Researcher: The target is phosphoribosylpyrophosphate synthetase from Flavobacteriales, with this sequence: MNTEEPINEPINYDTVTEAMEDLRKKGYDAQFTYEEEAGCLICKSPIMQLSPEHFRIDHVYRFEGITDPGDSMILYAVSSTDNKTKGTVLNAYGVDSDPRVSKLMAQLKPRH

The starting nanobody, numbered sequentially along its chain, is: EVQLVESGGGLVQAGESLRLSCAASGSTSNIYSMGWYRQPPGKQREGVAAIFSYGGTRYAESVKGRFAISKANAKNTVYLQMNSLRPEDTAVYYCKVLTYYGDYWGQGTQVTVSS

Predicted complex (target, then binder):
Amino acid sequence: MNTEEPINEPINYDTVTEAMEDLRKKGYDAQFTYEEEAGCLICKSPIMQLSPEHFRIDHVYRFEGITDPGDSMILYAVSSTDNKTKGTVLNAYGVDSDPRVSKLMAQLKPRH
Amino acid sequence: EVQLVESGGGLVQAGESLRLSCAASGSTSNIYSMGWYRQPPGKQREGVAAIFSYGGTRYAESVKGRFAISKANAKNTVYLQMNSLRPEDTAVYYCKVLTYYGDYWGQGTQVTVSS
């Protein structure tokens, strides 16, 4: 995680939407969402599971709500070890986060 | 490519209730959250309530216990039940939807609470 670096830090997005748009332009176009029936994070186009064995975390971004502290989000940029798939995972963070997403993301290793 | 249709605003007296609704249509399969923001006269826009796709909810401290957000099963429609309204709740209320491809805003609906 590298969101706490000094003033020469890479792009600091104002909103989660800006970050998601920029990530799509950089090829992070798979959307992984939690599927209750499968118990895992799934992208539906193409259909694939986000597995800890085959995906790494490239970046993590945290966002504060503009006027409401409960509107905080965390955005993960992930890529497959074979470099064929890049995508995102979005969660609320704090007491209202989806703990199933947080648990699955904790199993992924950073890139390297 | 998400269209939002808001309804339910109006003029009410303090202590009364209103129910706002917002129906989302179009590319709705990727909605992560739906919610309400408001802009009081002469003030900046502020968050009111949100409901996430997994069912979690958040509320601004000023409305906890008086407002309730809910959504209709399988309809991508969100409701804001506003009880015990106060003059301070007077604002333009905006529906907001967050999707994978961006956020979308309704045109806003006026809520005016007279004393």

Every structure and every judgement about binding here comes from computation rather than measurement.

What does Tyr32Leu+Thr57Ala+Arg58Gly do to the nanobody?

Modeller: It is far less likely to bind, by the model, and has no reliable placement. In the starting design, binder Tyr32 in CDR1 rests on target Leu90, while Thr57 in CDR2 only grazes target Asp96. Binder Arg58 forms a salt bridge with Asp96 and hydrogen bonds to the backbone of target Ser72 and Tyr93. Glycine has no side chain to do either, a plausible cause, though the mutations come together.

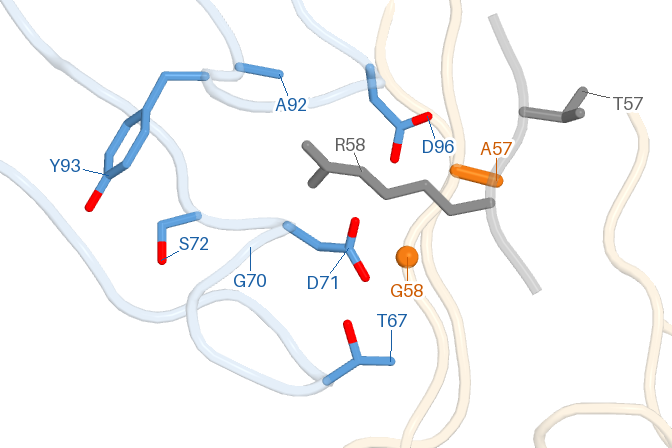
Arg58Gly and Thr57Ala near target Ser72, Tyr93 and Asp96, with old side chains gray, new ones orange and target residues blue. Dashes in these pictures mark polar contacts in a single prediction; the text goes by what most predictions agree on, which may be fewer bonds.

Researcher: Back on the starting baseline, what about Tyr32Leu+Tyr54Glu+Tyr100Ile?

Modeller: The modelled interface deteriorates sharply, leaving no dependable pose. Binder Tyr54 in CDR2 hydrogen bonds to the backbone of target Asp96 and lies against Ser97 and Asp98, so glutamate may be repelled by that acidic loop. In CDR3, isoleucine cannot reproduce Tyr100's hydrogen bonds to the backbone of target Tyr28 and Asp29.

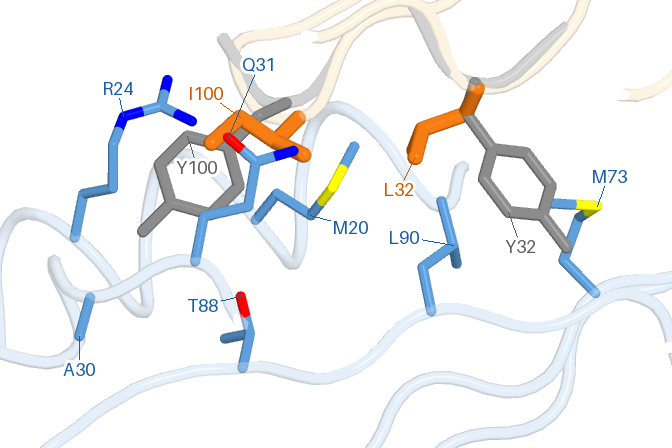
Tyr100Ile and Tyr32Leu near target Arg24, Gln31 and Leu90, with the variant laid onto the earlier pose.

Researcher: And Tyr32Ile+Tyr54Ile+Arg58His?

Modeller: That underperforms badly in silico, and its position is uncertain. The isoleucines replace flat rings at target Leu90 and the Asp96 loop. Histidine is shorter than arginine and mostly neutral, so it probably cannot keep the salt bridge.

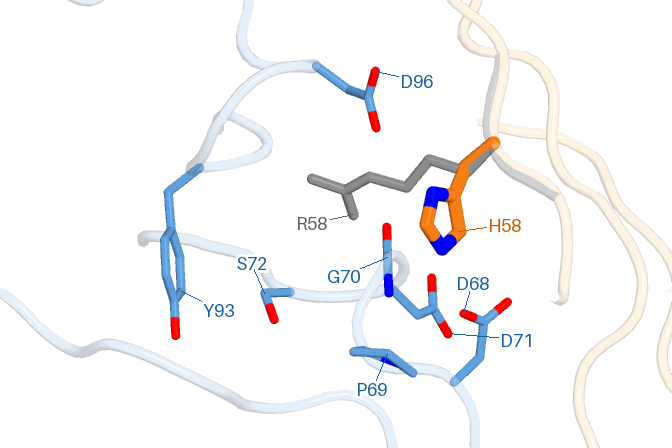
Arg58His near target Ser72, Tyr93 and Asp96, overlaid on the earlier pose.

Researcher: How does Tyr32Phe+Tyr101Asp+Asp103Ser fare?

Modeller: It is predicted to stabilize the complex greatly, and becomes the baseline. Binder Phe32 contacts target Met73 and Asn91 as well as Leu90; dropping the hydroxyl may suit this largely nonpolar strand surface. In CDR3, Asp101 trades tyrosine's packing on target Arg24 for a hydrogen bond to Gln31, and Ser103 hydrogen bonds to target Thr17, which aspartate only brushed.

Binder Tyr100 also shifts onto target Thr33 and Leu90, giving up its packing on Arg24 and its bond to Tyr28. No single mutation can take the credit.

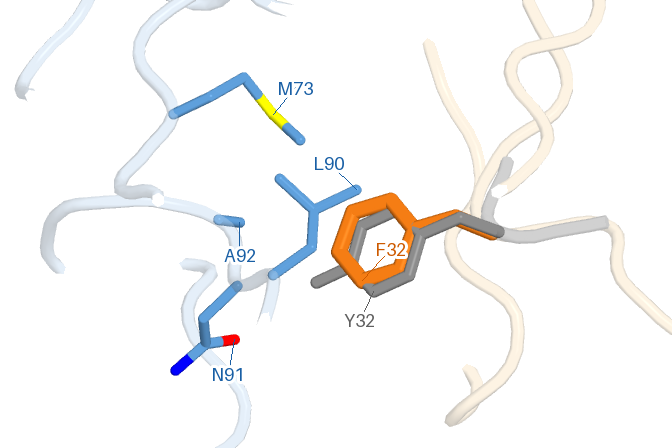
Tyr32Phe beside target Met73, Leu90, Asn91 and Ala92.

Researcher: From that baseline, what happens with Phe32Leu+Arg58Gly+Asp101Lys?

Modeller: Binding becomes much less likely, by the model, which cannot settle on a pose. The binder gives up the ring on target Met73 and Leu90, along with the arginine at target Asp96. Lysine also replaces the aspartate bonded to target Gln31, putting positive charge near target Arg24. Any of these could contribute.

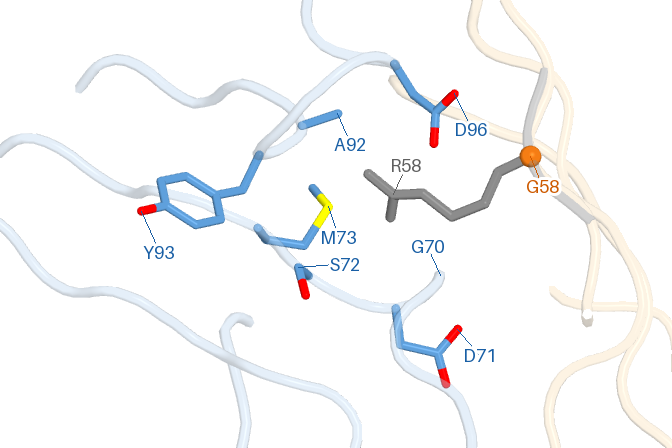
Arg58Gly near target Ser72, Tyr93 and Asp96, superposed on the earlier pose.

Researcher: What about Tyr54Arg+Thr57Val+Arg58Gln?

Modeller: The modelled interface deteriorates greatly. Binder Arg54 gains a salt bridge to target Asp98, but loses tyrosine's bonds to the Asp96 and Asp98 backbone and approaches the like charge of target Arg100. Binder Val57 makes no lasting contact, and Gln58 merely leans on target Pro69. Framework Tyr37 switches its hydrogen bond from target Asp71 to Asp68. The new salt bridge apparently cannot repay these losses.

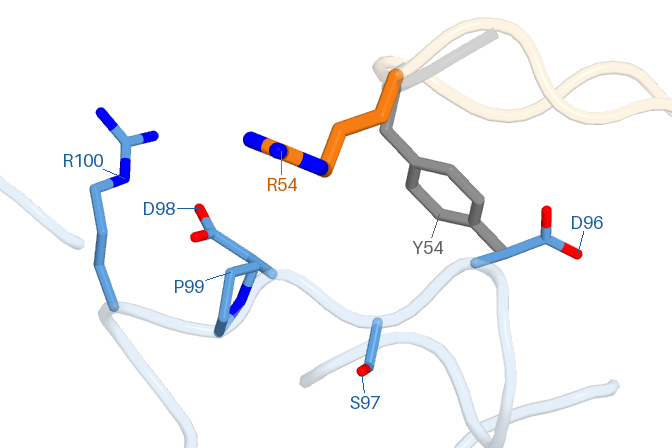
Tyr54Arg near target Asp96, Asp98 and Arg100, with the old binder laid onto the new pose.

Researcher: What does Phe32Met+Tyr54Asn+Ser103Gln give?

Modeller: It is predicted to destabilize the complex substantially. Binder Met32 keeps target Leu90 and Asn91 but loses Met73. Binder Asn54 retains the bond to target Asp96's backbone without the ring's packing, and Gln103 touches target Thr17 without a hydrogen bond. Despite some new contacts elsewhere, binder Arg58 lets go of target Ser72 and Tyr100 loses its bond to target Arg24, suggesting the fit shifts.

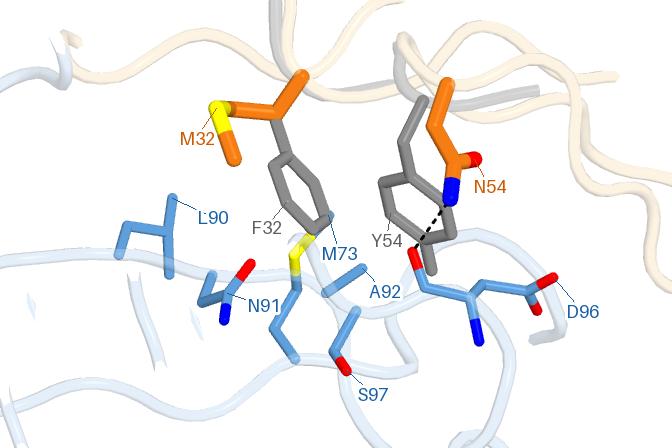
Tyr54Asn and Phe32Met near target Met73, Leu90 and Asp96, with the old binder superposed on the new pose.

Researcher: And Ser33Met+Tyr100Leu+Gly102Ser?

Modeller: This outperforms the baseline in silico and replaces it. In CDR1, Met33 reaches target Gly70, where serine had no stable contact. Binder Leu100 still rests on target Gln31 and Leu90, so a ring seems dispensable here, though the Thr33 contact and the backbone bond to Arg24 go. Binder Ser102 only skims the helix at target Thr17, Met20 and Glu21.

In this design, binder Asp101 makes a salt bridge and a backbone hydrogen bond with target Arg24, while Ser103 loses its bond to Thr17. The added packing or the new charge pairing could explain the gain.

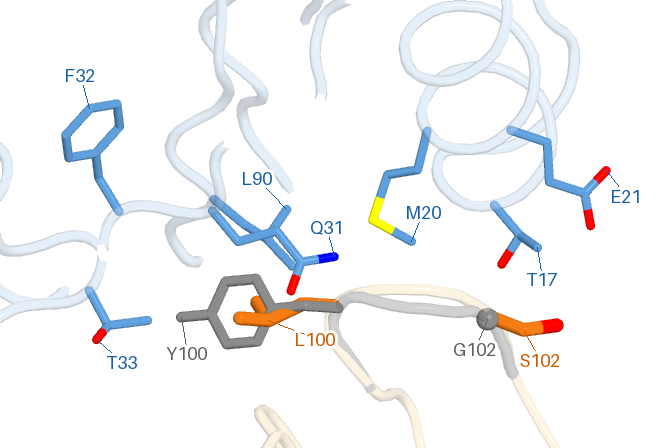
Tyr100Leu and Gly102Ser near target Thr17, Met20, Gln31 and Leu90.

Researcher: Building on that, how does Phe32Leu+Leu100Lys+Asp101Asn do?

Modeller: It is far less likely to bind, by the model, with no trustworthy pose. Leucine offers less surface than binder Phe32, lysine brings a charge beside nonpolar target Leu90, and neutral asparagine cannot form a salt bridge with target Arg24.

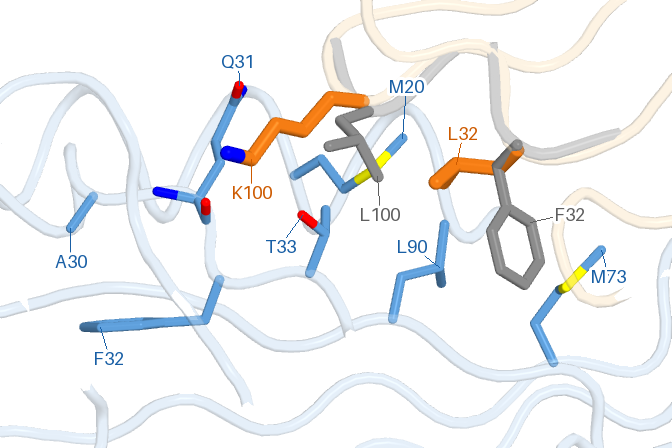
Leu100Lys and Phe32Leu near target Gln31, Met73 and Leu90, overlaid on the earlier pose.

Researcher: What about Leu100Phe+Asp101Gly+Ser103Thr?

Modeller: It underperforms the baseline in silico. Binder Phe100 keeps target Leu90 and exchanges Gln31 for Thr33, and Thr103 gains a hydrogen bond to target Thr17. Binder Gly101, however, loses aspartate's bonds to target Arg24 and Gln31. That probably outweighs the gain, although the complex still has a defined pose.

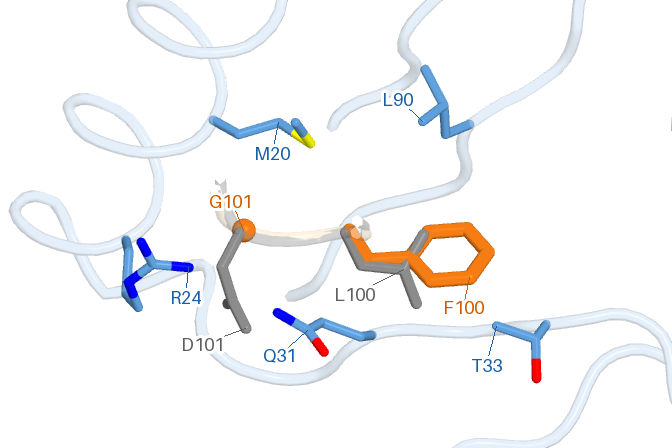
Leu100Phe and Asp101Gly near target Arg24, Gln31, Thr33 and Leu90.

Researcher: How does Arg58Pro+Leu98Tyr+Thr99Ile compare?

Modeller: The modelled interface deteriorates severely, and the nanobody cannot be placed reliably. Proline cannot supply binder Arg58's salt bridge or its backbone bonds, which in this baseline include target Pro69. In CDR3, Leu98 sits against target Val16 and Met73, where tyrosine may be too bulky. Binder Thr99 only brushes target Met20, so its part is unclear.

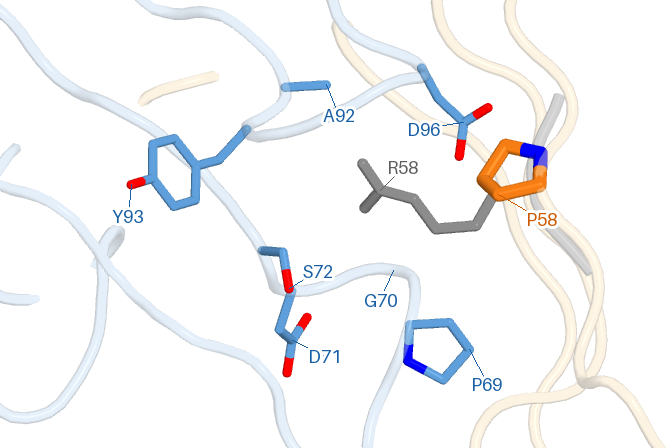
Arg58Pro near target Pro69, Ser72, Tyr93 and Asp96, laid onto the earlier pose.

Researcher: And Phe52Asp+Tyr54Asn+Ser103Asn?

Modeller: A large destabilization is predicted, without a convincing pose. Binder Phe52 in CDR2 covers target Met73 and Ala92, a nonpolar patch where burying aspartate should be costly. Asparagine also removes binder Tyr54's ring from the acidic loop, while Ser103 has little contact to lose.

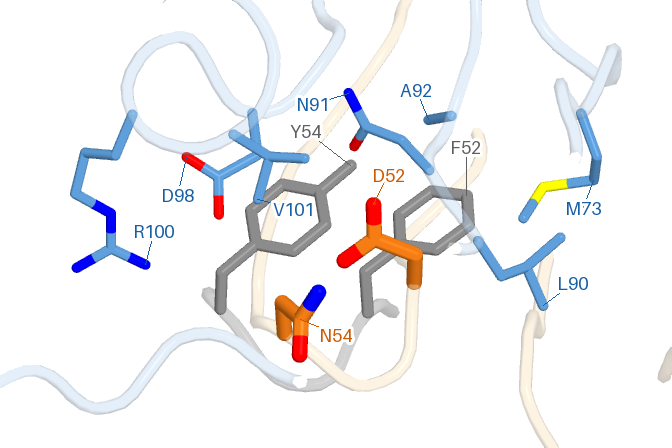
Tyr54Asn and Phe52Asp near target Met73, Ala92 and Asp98.

Researcher: What comes of Phe32Trp+Arg58Asn+Leu100Glu?

Modeller: It underperforms heavily in silico and finds no secure placement. Tryptophan may crowd the space binder Phe32 fills by target Met73 and Leu90. Asparagine lacks arginine's reach and charge for target Asp96, and glutamate puts an acid where binder Leu100 meets target Leu90.

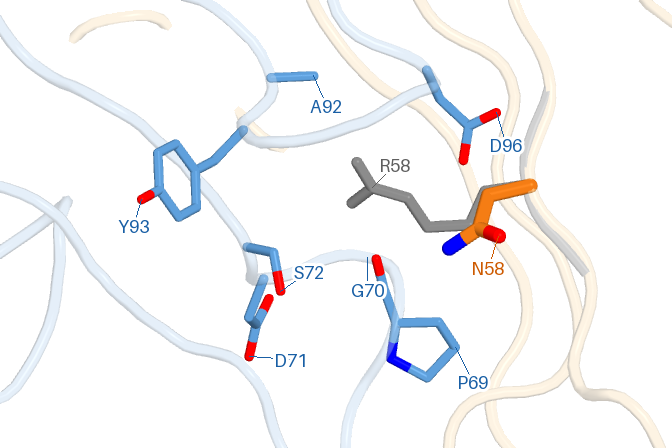
Arg58Asn near target Ser72, Tyr93 and Asp96, overlaid on the earlier pose.

Researcher: What about Tyr54Leu+Lys96Tyr+Ser102Arg?

Modeller: By the model, binding is much less likely, and the pose is unresolved. Binder Lys96, at the base of CDR3, forms a salt bridge with target Asp71 that tyrosine cannot replace. Leucine lacks the hydroxyl binder Tyr54 offers the target backbone, and arginine adds bulk where Ser102 skims the target helix.

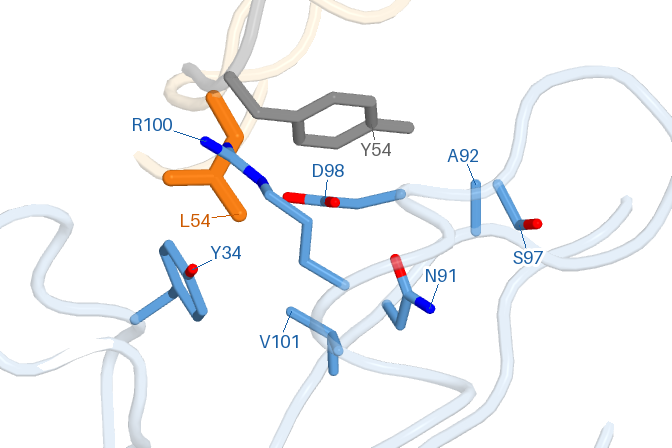
Tyr54Leu near target Ser97, Asp98 and Arg100.

Researcher: How does Thr57Asn+Arg58Lys+Asp101Phe turn out?

Modeller: It is predicted to destabilize the complex strongly, with no credible pose. Lysine keeps the charge, but lacks the broad guanidinium group with which binder Arg58 bridges target backbone oxygens. Phenylalanine also removes binder Asp101's pairing with target Arg24, so lysine cannot be blamed alone. Binder Thr57's faint contact explains little.

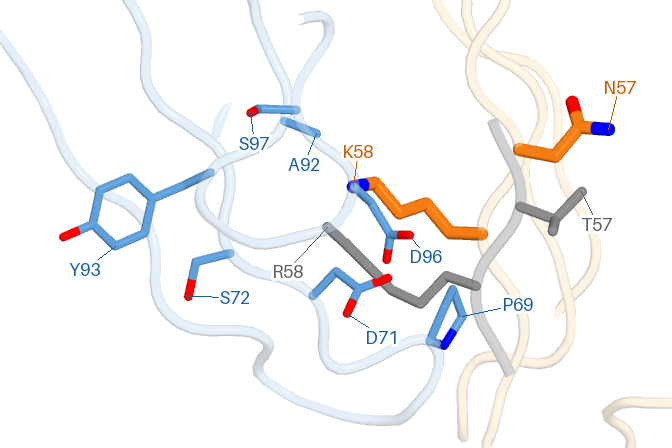
Arg58Lys and Thr57Asn near target Ser72, Tyr93 and Asp96.

Researcher: And Tyr54Leu+Arg58Asn+Leu98Met?

Modeller: The modelled interface deteriorates drastically, leaving the placement in doubt. Binder Tyr54 and Arg58 both hold target Asp96, and replacing them together probably releases that loop. Methionine is a milder swap against target Val16 and Met73, but its effect cannot be separated.

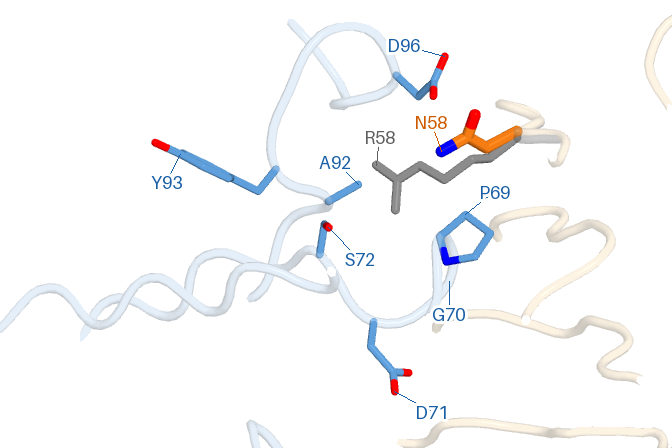
Arg58Asn near target Pro69, Ser72 and Asp96, superposed on the earlier pose.

Researcher: What does Leu100Trp+Asp101Tyr+Ser103Leu do?

Modeller: It underperforms by a wide margin in silico, with no firm pose. Restoring the binder's original Tyr101 forfeits the salt bridge to target Arg24. Glycine there costs less in its own combination, so added bulk may matter too, with tryptophan by target Leu90 and leucine by target Thr17.

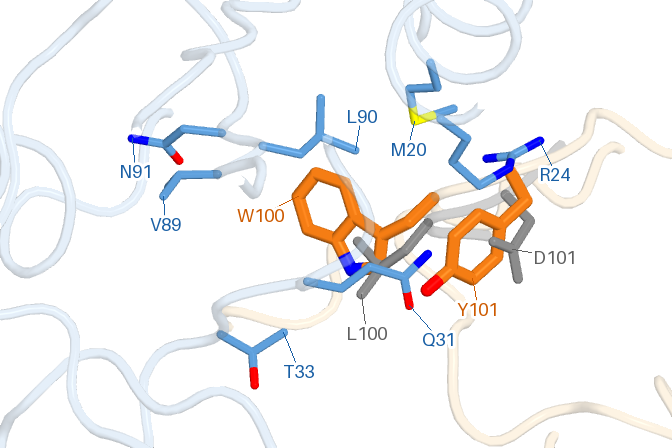
Leu100Trp and Asp101Tyr near target Arg24, Gln31 and Leu90, laid onto the earlier pose.

Researcher: How about Phe32Tyr+Tyr54Asn+Arg58Lys?

Modeller: That is far less likely to bind, by the model, and no pose stands out. Tyrosine returns a hydroxyl beside target Leu90, but the starting design accommodates that. The likelier cause is losing both binder Tyr54's ring and Arg58's guanidinium around target Asp96.

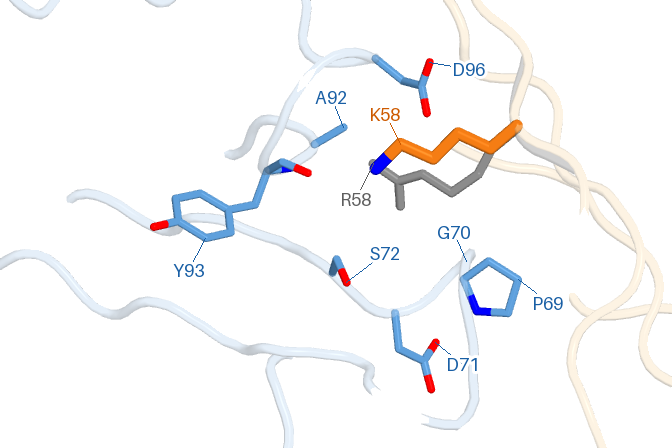
Arg58Lys near target Pro69, Ser72, Tyr93 and Asp96, overlaid on the earlier pose.

Researcher: Which design is best overall?

Modeller: The one combining Tyr32Phe+Tyr101Asp+Asp103Ser with Ser33Met+Tyr100Leu+Gly102Ser. It far outperforms the start in silico, and its interface is predicted with confidence. Its sequence is: EVQLVESGGGLVQAGESLRLSCAASGSTSNIFMMGWYRQPPGKQREGVAAIFSYGGTRYAESVKGRFAISKANAKNTVYLQMNSLRPEDTAVYYCKVLTLDSSYWGQGTQVTVSS

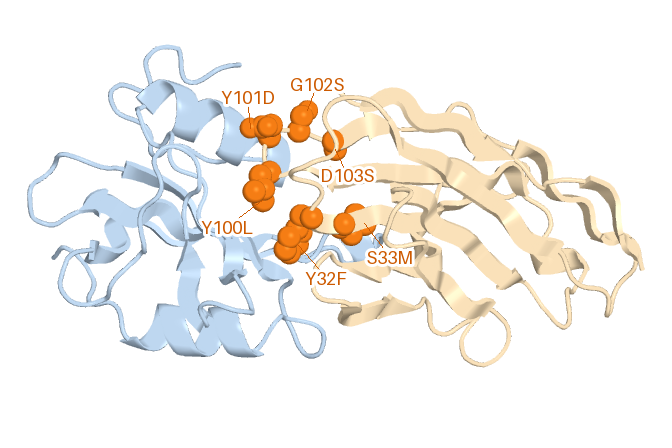
The whole final complex, with the target pale blue, the binder pale orange and side chains that differ from the start as orange spheres.

Researcher: So what does this target want from a binder?

Modeller: The predictions favor nonpolar cover over the target's Met73, Leu90 and Ala92 strands and nearby Val16, supplied by binder Phe32, Phe52, Leu98 and Leu100, with Met33 reaching target Gly70.

Around that, they favor matched polar partners. Binder Arg58 pairs with target Asp96 and the nearby backbone, and Tyr54 lies along the loop from Asp96 to Asp98. Binder Lys96 and Tyr37 meet target Asp71, and binder Asp101 meets target Arg24 and Gln31.

They argue against charges on the nonpolar patch, a bulky CDR3 tip, and losing the acid at binder position 101. Every step that replaces binder Arg58 or Tyr54 is predicted to fare far worse, even with lysine for arginine. Each step combines mutations, so these preferences are inferences, best supported for those two CDR2 residues.